Nanobody replacements against a RelE/ParE family toxin

The target is a bacterial type II toxin-antitoxin system RelE/ParE family toxin.

Target sequence: MKIRILESAIEDLKRGYEFYEKLSKGLGGYFIDTLFSDIDSLQLYGGIHQRQFGYHRMLSKRFPFAIYYKVHEDTVIVYAILDCRQNPNKIQKRLNF

Starting nanobody, numbered sequentially along the chain: DVQLVESGGGLVQAGGSLRLSCAASGFSILLYAMYWGRQAPGKGREWVSGINARGNKTAYASSVKGRFTISRDNAKNTLYLQMNNLKPEDTALYYCARSLDLGIVEDVNEFDHWGQGTQVTVSS

A model of the two together, with the target as the first chain:
Amino acid sequence: MKIRILESAIEDLKRGYEFYEKLSKGLGGYFIDTLFSDIDSLQLYGGIHQRQFGYHRMLSKRFPFAIYYKVHEDTVIVYAILDCRQNPNKIQKRLNF
Amino acid sequence: DVQLVESGGGLVQAGGSLRLSCAASGFSILLYAMYWGRQAPGKGREWVSGINARGNKTAYASSVKGRFTISRDNAKNTLYLQMNNLKPEDTALYYCARSLDLGIVEDVNEFDHWGQGTQVTVSS
Repeated sequence: MKIRILESAIEDLKRGYEFYEKLSKGLGGYFIDTLFSDIDSLQLYGGIHQRQFGYHRMLSKRFPFAIYYKVHEDTVIVYAILDCRQNPNKIQKRLNF
Repeated sequence: DVQLVESGGGLVQAGGSLRLSCAASGFSILLYAMYWGRQAPGKGREWVSGINARGNKTAYASSVKGRFTISRDNAKNTLYLQMNNLKPEDTALYYCARSLDLGIVEDVNEFDHWGQGTQVTVSS
């Protein structure tokens, strides 16, 4: 499967990078490496994850983040990469707009 | 705004080497797959090379494999193309580009931004 990441989800990754890098030098890089590895797994596992708000939801292996995606033909489209600890209503609003 | 500025082109004899640089501004290359393409006079755009965001996967057109090396320096927000053993058929305007795909795409029509390019001329 081909994987495309929408610019809005790339901005989510940038915000996560900045948050973790401020906590500890190098942690932002580790966050990005982990999230890219999680997303890369969708080449094999795209479409198997439970849905929330109309999107498939995959949890990161090491960070409290969820990857929201849809499958269109042979393409995984990543719409958002969001902190699991935030208000579910904010997550739903992000995914509907 | 997104900007890609290439440099390092010039006139070189066949068998020579050049190193091209691409300075990015308005975005961080850390988050994107990056590419080099080229356009010879009177010809369409040709895909040359790509590197994924992490820099651990690269791809090359068959015409340049073994001679060209793509690399990235995320701290400097800069993409590079080392070109060795240059041939007259390598003469072209070389441009860098990005795509929104996680992996490397091998199609210039998938790029969402590209620079104006730097001229490379290889004399025989």

All structures and binding changes here are computed predictions, not laboratory measurements.

1. Problem: In the starting nanobody, the first parent, Glu110 of CDR3 forms salt bridges with target Lys2 and Arg4. What does E110G do? Solution: Predicted affinity falls sharply. The mutant cannot be placed reliably on the target, perhaps because glycine offers those basic residues no side chain and loosens the loop.

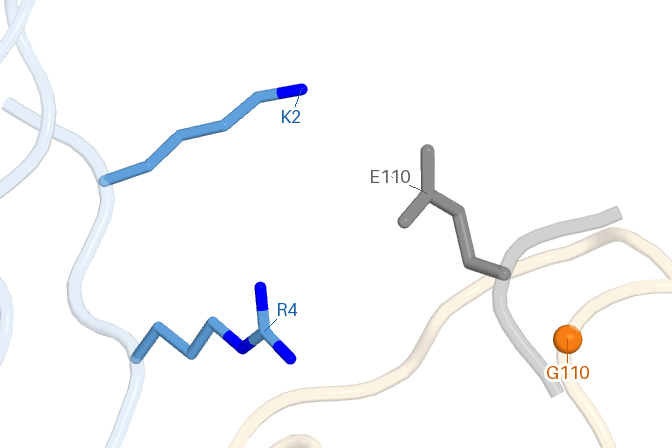
E110G near target Lys2 and Arg4, with the old side chain gray, the new residue orange and the target's residues blue. Throughout, dashed lines are the polar contacts of just the one model drawn; only those that persist from model to model count as bonds in the text.

2. Problem: The binder's Tyr32, in CDR1, rests against target Ile10. How does Y32H fare? Solution: It is predicted to bind much worse, and its position is uncertain. A smaller, more polar ring probably covers isoleucine poorly.

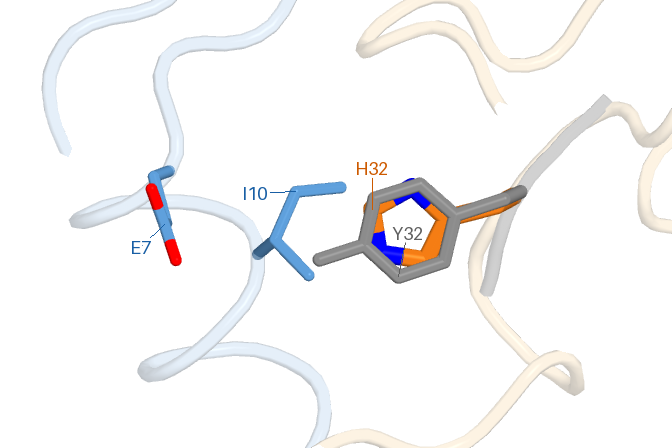
Y32H beside target Glu7 and Ile10.

3. Problem: Ala53, in CDR2, touches target Phe36. What follows from A53D? Solution: The replacement is predicted to destabilize the complex greatly. No dependable arrangement emerges, but holding a carboxylate against a nonpolar ring, away from water, is likely costly.

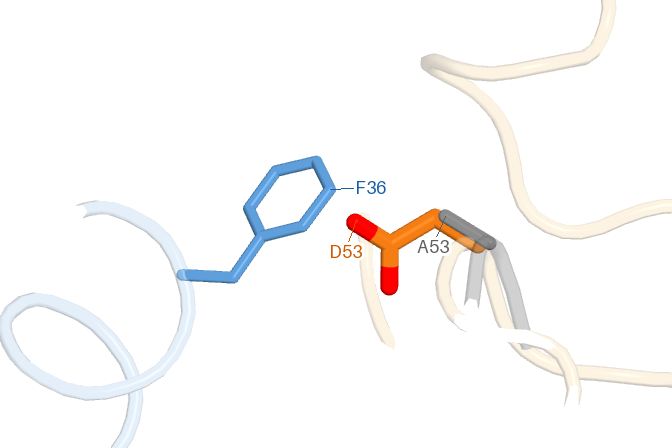
A53D laid onto the parent's pose, with target Phe36.

4. Problem: Leu31 of CDR1 nestles among target Ile10, Lys14 and Ile32. Does L31I matter? Solution: It is expected to hurt badly, and the new contacts cannot be trusted. These side chains are isomers, so shape is the likely cause: isoleucine branches closer to the backbone.

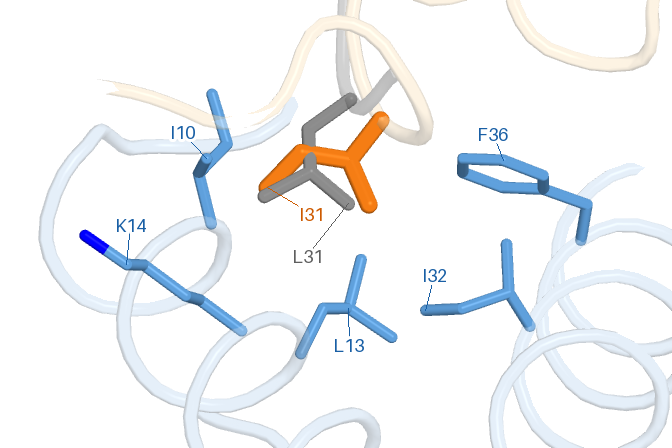
L31I among target Ile10, Leu13, Lys14, Ile32 and Phe36.

5. Problem: What does E110Y do to a binder whose Glu110 pairs with target Lys2 and Arg4? Solution: It is predicted to diminish binding. Tyr110 makes a hydrogen bond to Lys2, which probably repays only part of the lost charge attraction.

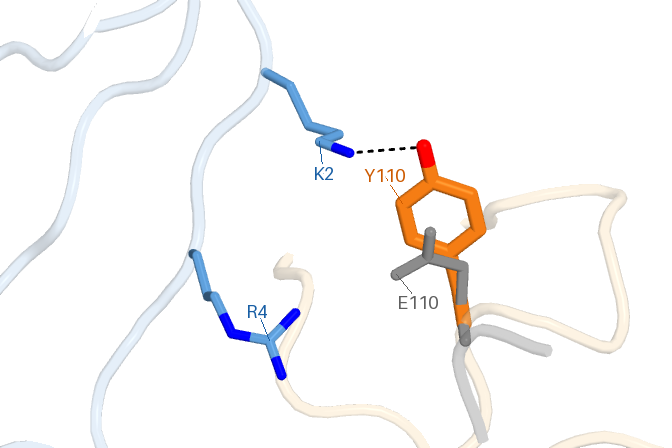
E110Y with target Lys2 and Arg4.

6. Problem: Asp101 in CDR3 also forms salt bridges with target Lys2 and Arg4. What comes of D101E? Solution: Predicted affinity falls steeply, and the binding geometry is left in doubt. The charge is unchanged, so the longer, more flexible side chain may fit poorly.

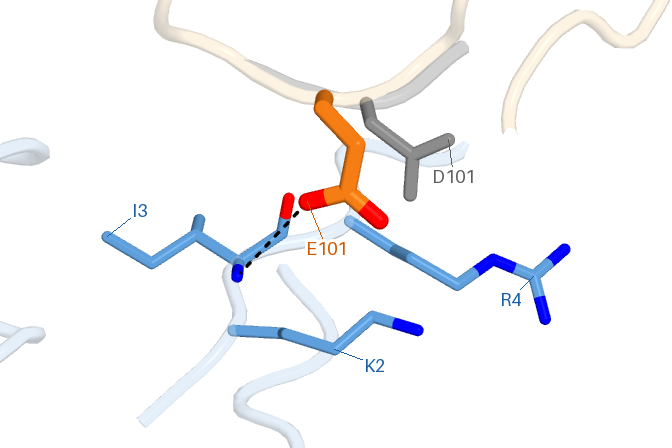
D101E beside target Lys2, Ile3 and Arg4.

7. Problem: Y32I replaces the binder's ring against target Ile10 with a branched hydrocarbon. What happens? Solution: The mutant is predicted to bind worse, with no trustworthy placement. Taken with histidine, this suggests that neither a ring nor hydrophobicity alone substitutes for tyrosine's size and shape.

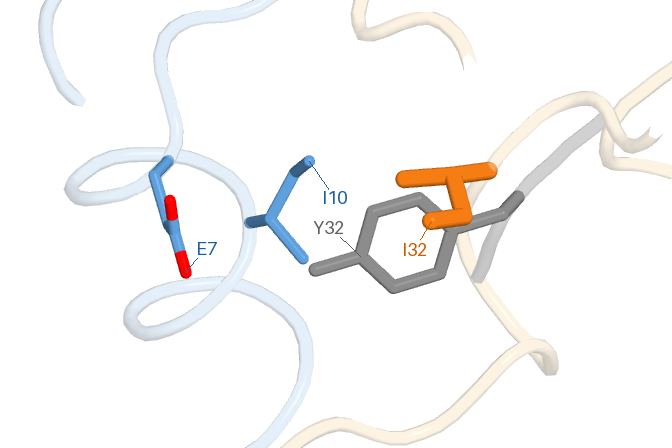
Y32I near target Glu7 and Ile10.

8. Problem: Leu100 of CDR3 lies against target Glu7 and hydrogen-bonds to target Ile5, backbone to backbone. How does L100I perform? Solution: It is predicted to destabilize the complex severely. Its contacts are uncertain, but branching next to the main chain may disturb pairing with the target's strand.

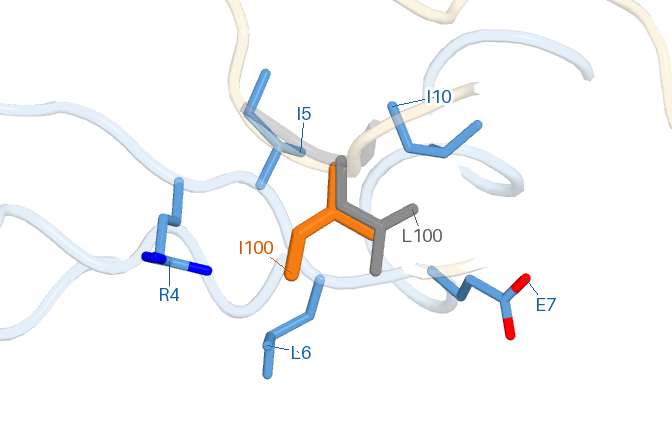
L100I with target Arg4, Ile5, Leu6, Glu7 and Ile10.

9. Problem: D101Y puts a ring where the binder's Asp101 pairs with target Lys2 and Arg4. What is the effect? Solution: Predicted affinity rises, and this mutant becomes the parent. Tyr101 lies along target Lys2, Ile3 and Arg4, while binder Leu30 leaves target Tyr17 and binder Glu110 loses its bridge to Arg4. Lysine and arginine have long hydrocarbon stems, and covering them may be worth more than exposed salt bridges.

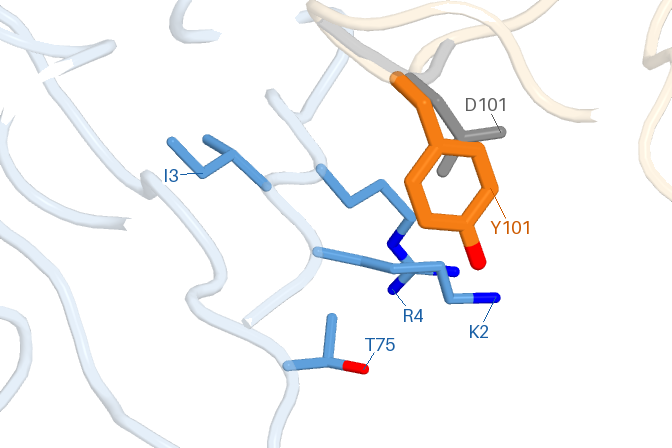
D101Y beside target Lys2, Ile3, Arg4 and Thr75.

10. Problem: The parent's Tyr101 covers target Lys2, Ile3 and Arg4. What does Y101Q bring? Solution: It is predicted to diminish binding greatly. Gln101 only grazes Lys2 and Ile3. Binder Leu30 shifts from target Ile32 to Tyr17, and binder Arg54 and Leu100 part from target Ser37 and Glu7, respectively. Glutamine probably lacks the broad surface this spot favors.

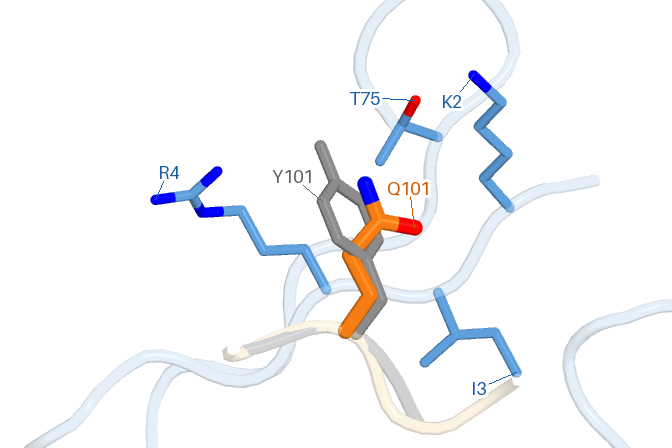
Y101Q with target Lys2, Ile3, Arg4 and Thr75.

11. Problem: How about Y101A, which exchanges the binder's ring over target Lys2, Ile3 and Arg4 for a methyl group? Solution: This mutant is predicted to bind far worse. It finds no convincing position, consistent with the ring's packing holding CDR3 in place.

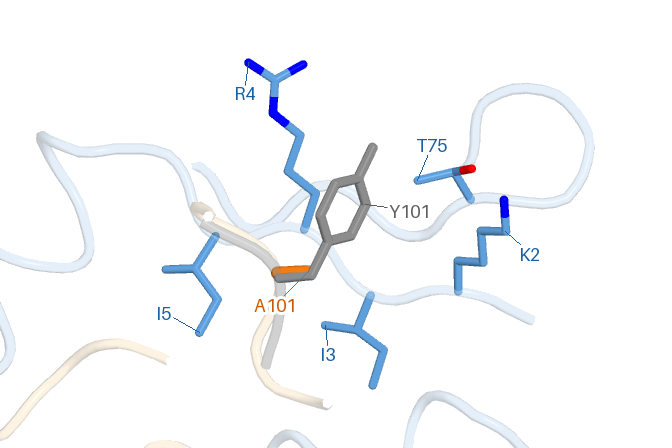
Y101A near target Lys2, Ile3, Arg4, Ile5 and Thr75.

12. Problem: Leu102 of CDR3 sits among target Ile3, Ile5, Phe36, Ile39 and Asp40, with a main-chain hydrogen bond to Ile3. What does L102F do? Solution: It is expected to hurt greatly. Phe102 keeps those contacts, but binder Leu30 and Leu31 lose target Ile32, Leu31 picks up target Leu13, and binder Leu100 loses target Glu7. The bulkier ring may push neighboring parts of the interface out of place.

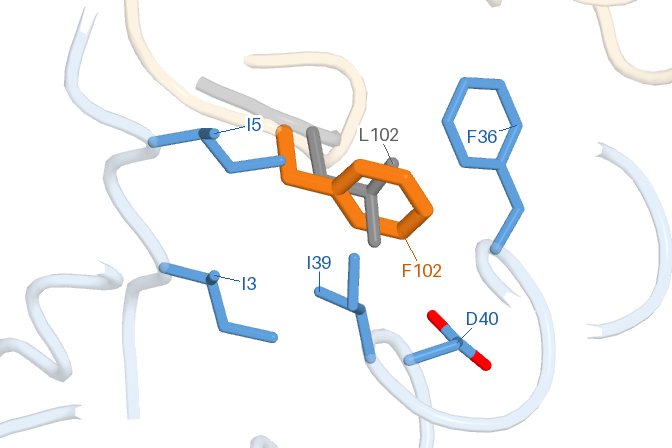
L102F among target Ile3, Ile5, Phe36, Ile39 and Asp40.

13. Problem: In the current parent, Leu30 of CDR1 touches target Ile32. What results from L30M? Solution: It is predicted to boost binding and is carried forward. Met30 reaches target Tyr17 as well as Ile32, probably because its flexible, unbranched chain can span them.

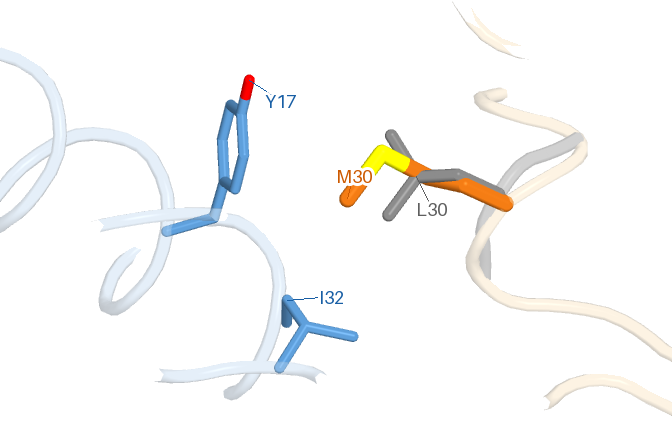
L30M with target Tyr17 and Ile32.

14. Problem: The binder's Ala53 rests on target Phe36. How does A53Q fare? Solution: It is predicted to stabilize the complex and joins the parent. Gln53 still touches Phe36, so the contacts do not explain the gain. A longer, neutral side chain may cover more of the ring without the cost of aspartate's charge.

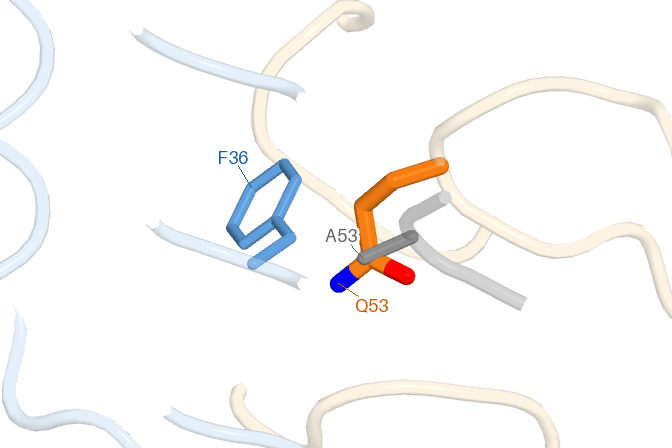
A53Q beside target Phe36.

15. Problem: Arg98 of CDR3 forms a salt bridge with target Glu7. What happens with R98G? Solution: Predicted affinity is about unchanged, and the parent stays. Gly98 makes no lasting contact, but binder Tyr32 hydrogen-bonds to Glu7 and binder Leu100 meets target Arg4. Binder Asp112 trades its closeness to the like-charged Glu7 for a salt bridge with Arg4. These adjustments may offset the loss.

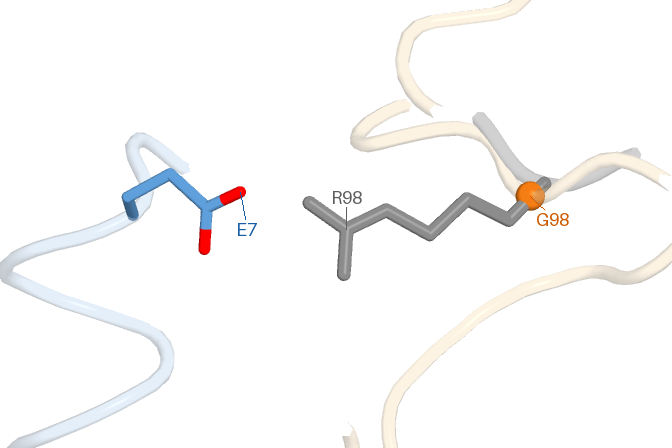
R98G near target Glu7.

16. Problem: The binder's Glu110 now pairs only with target Lys2. What does E110Y do in this parent? Solution: It is predicted to bind about as well, and is not kept. Tyr110 and binder Val105 both lean on Lys2. The cost seen in mutant 5 may vanish because the bridge to target Arg4 is already gone.

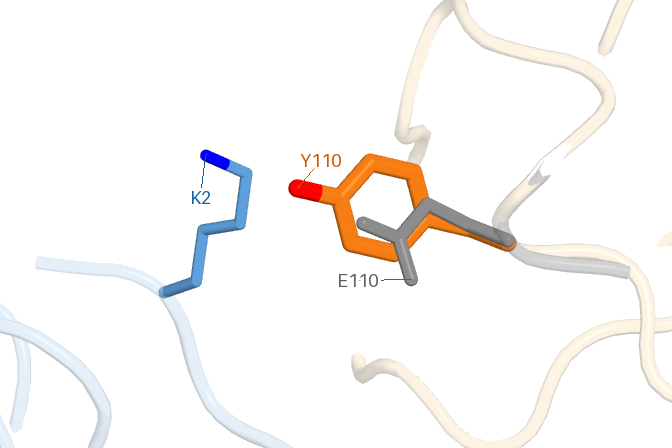
E110Y beside target Lys2.

17. Problem: The parent's Met30 now rests on target Tyr17. What comes of M30Y? Solution: It is expected neither to help nor to hurt appreciably, so methionine stays. Tyr30 touches target Tyr17 and Ile32, but binder Leu31 loses Ile32, and these changes plausibly cancel.

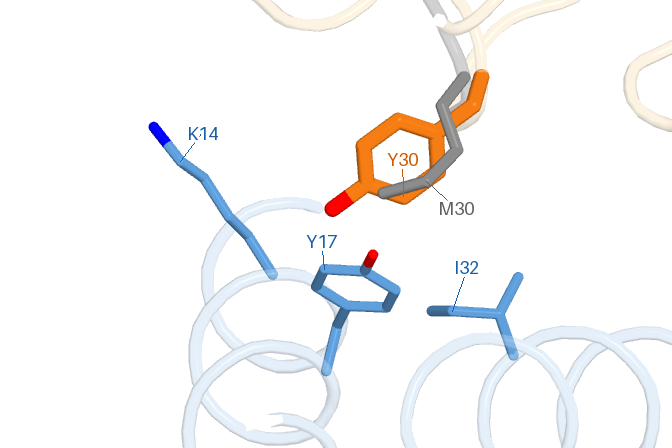
M30Y with target Lys14, Tyr17 and Ile32.

The best design is L30M+A53Q+D101Y, predicted to bind far better than the starting nanobody through a confidently modelled interface.

Final sequence: DVQLVESGGGLVQAGGSLRLSCAASGFSIMLYAMYWGRQAPGKGREWVSGINQRGNKTAYASSVKGRFTISRDNAKNTLYLQMNNLKPEDTALYYCARSLYLGIVEDVNEFDHWGQGTQVTVSS

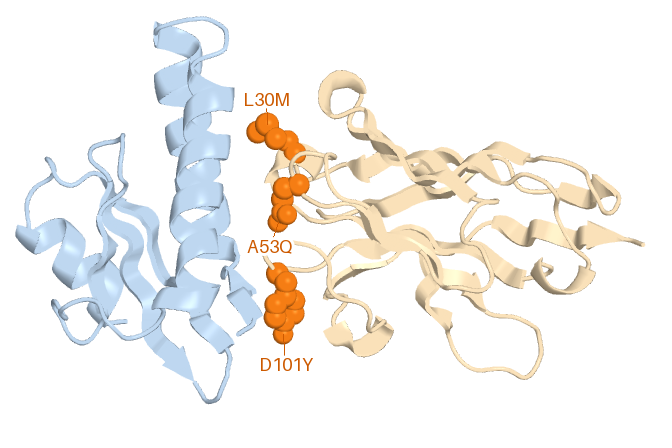
The final complex, with the target pale blue, the binder pale orange and the L30M+A53Q+D101Y side chains as orange spheres.

What does this target want from a binder? The predictions favor a CDR3 that pairs with the target's first strand, through the backbones of binder Leu100 and Leu102 and target Ile5 and Ile3. Leucine suits both binder positions, with Leu102 filling a largely hydrophobic site. Between them, tyrosine at 101 is favored over an acid, despite the positive charges of target Lys2 and Arg4.

Against the target's helices, the predictions favor binder Leu31 and Tyr32 around target Ile10, methionine or tyrosine at binder position 30 on target Tyr17, and neutral glutamine at binder position 53 on target Phe36. Binder Arg54, Arg98 and Glu110 add salt bridges to target Asp33, Glu7 and Lys2, respectively, although Arg98 and Glu110 each appear replaceable in the final design.

The predictions argue against isoleucine at binder positions 31, 32 and 100, histidine at 32, aspartate at 53, glutamate, glutamine or alanine at 101, and phenylalanine at 102. Several of these replacements look conservative, which suggests that a close fit matters more here than chemical resemblance.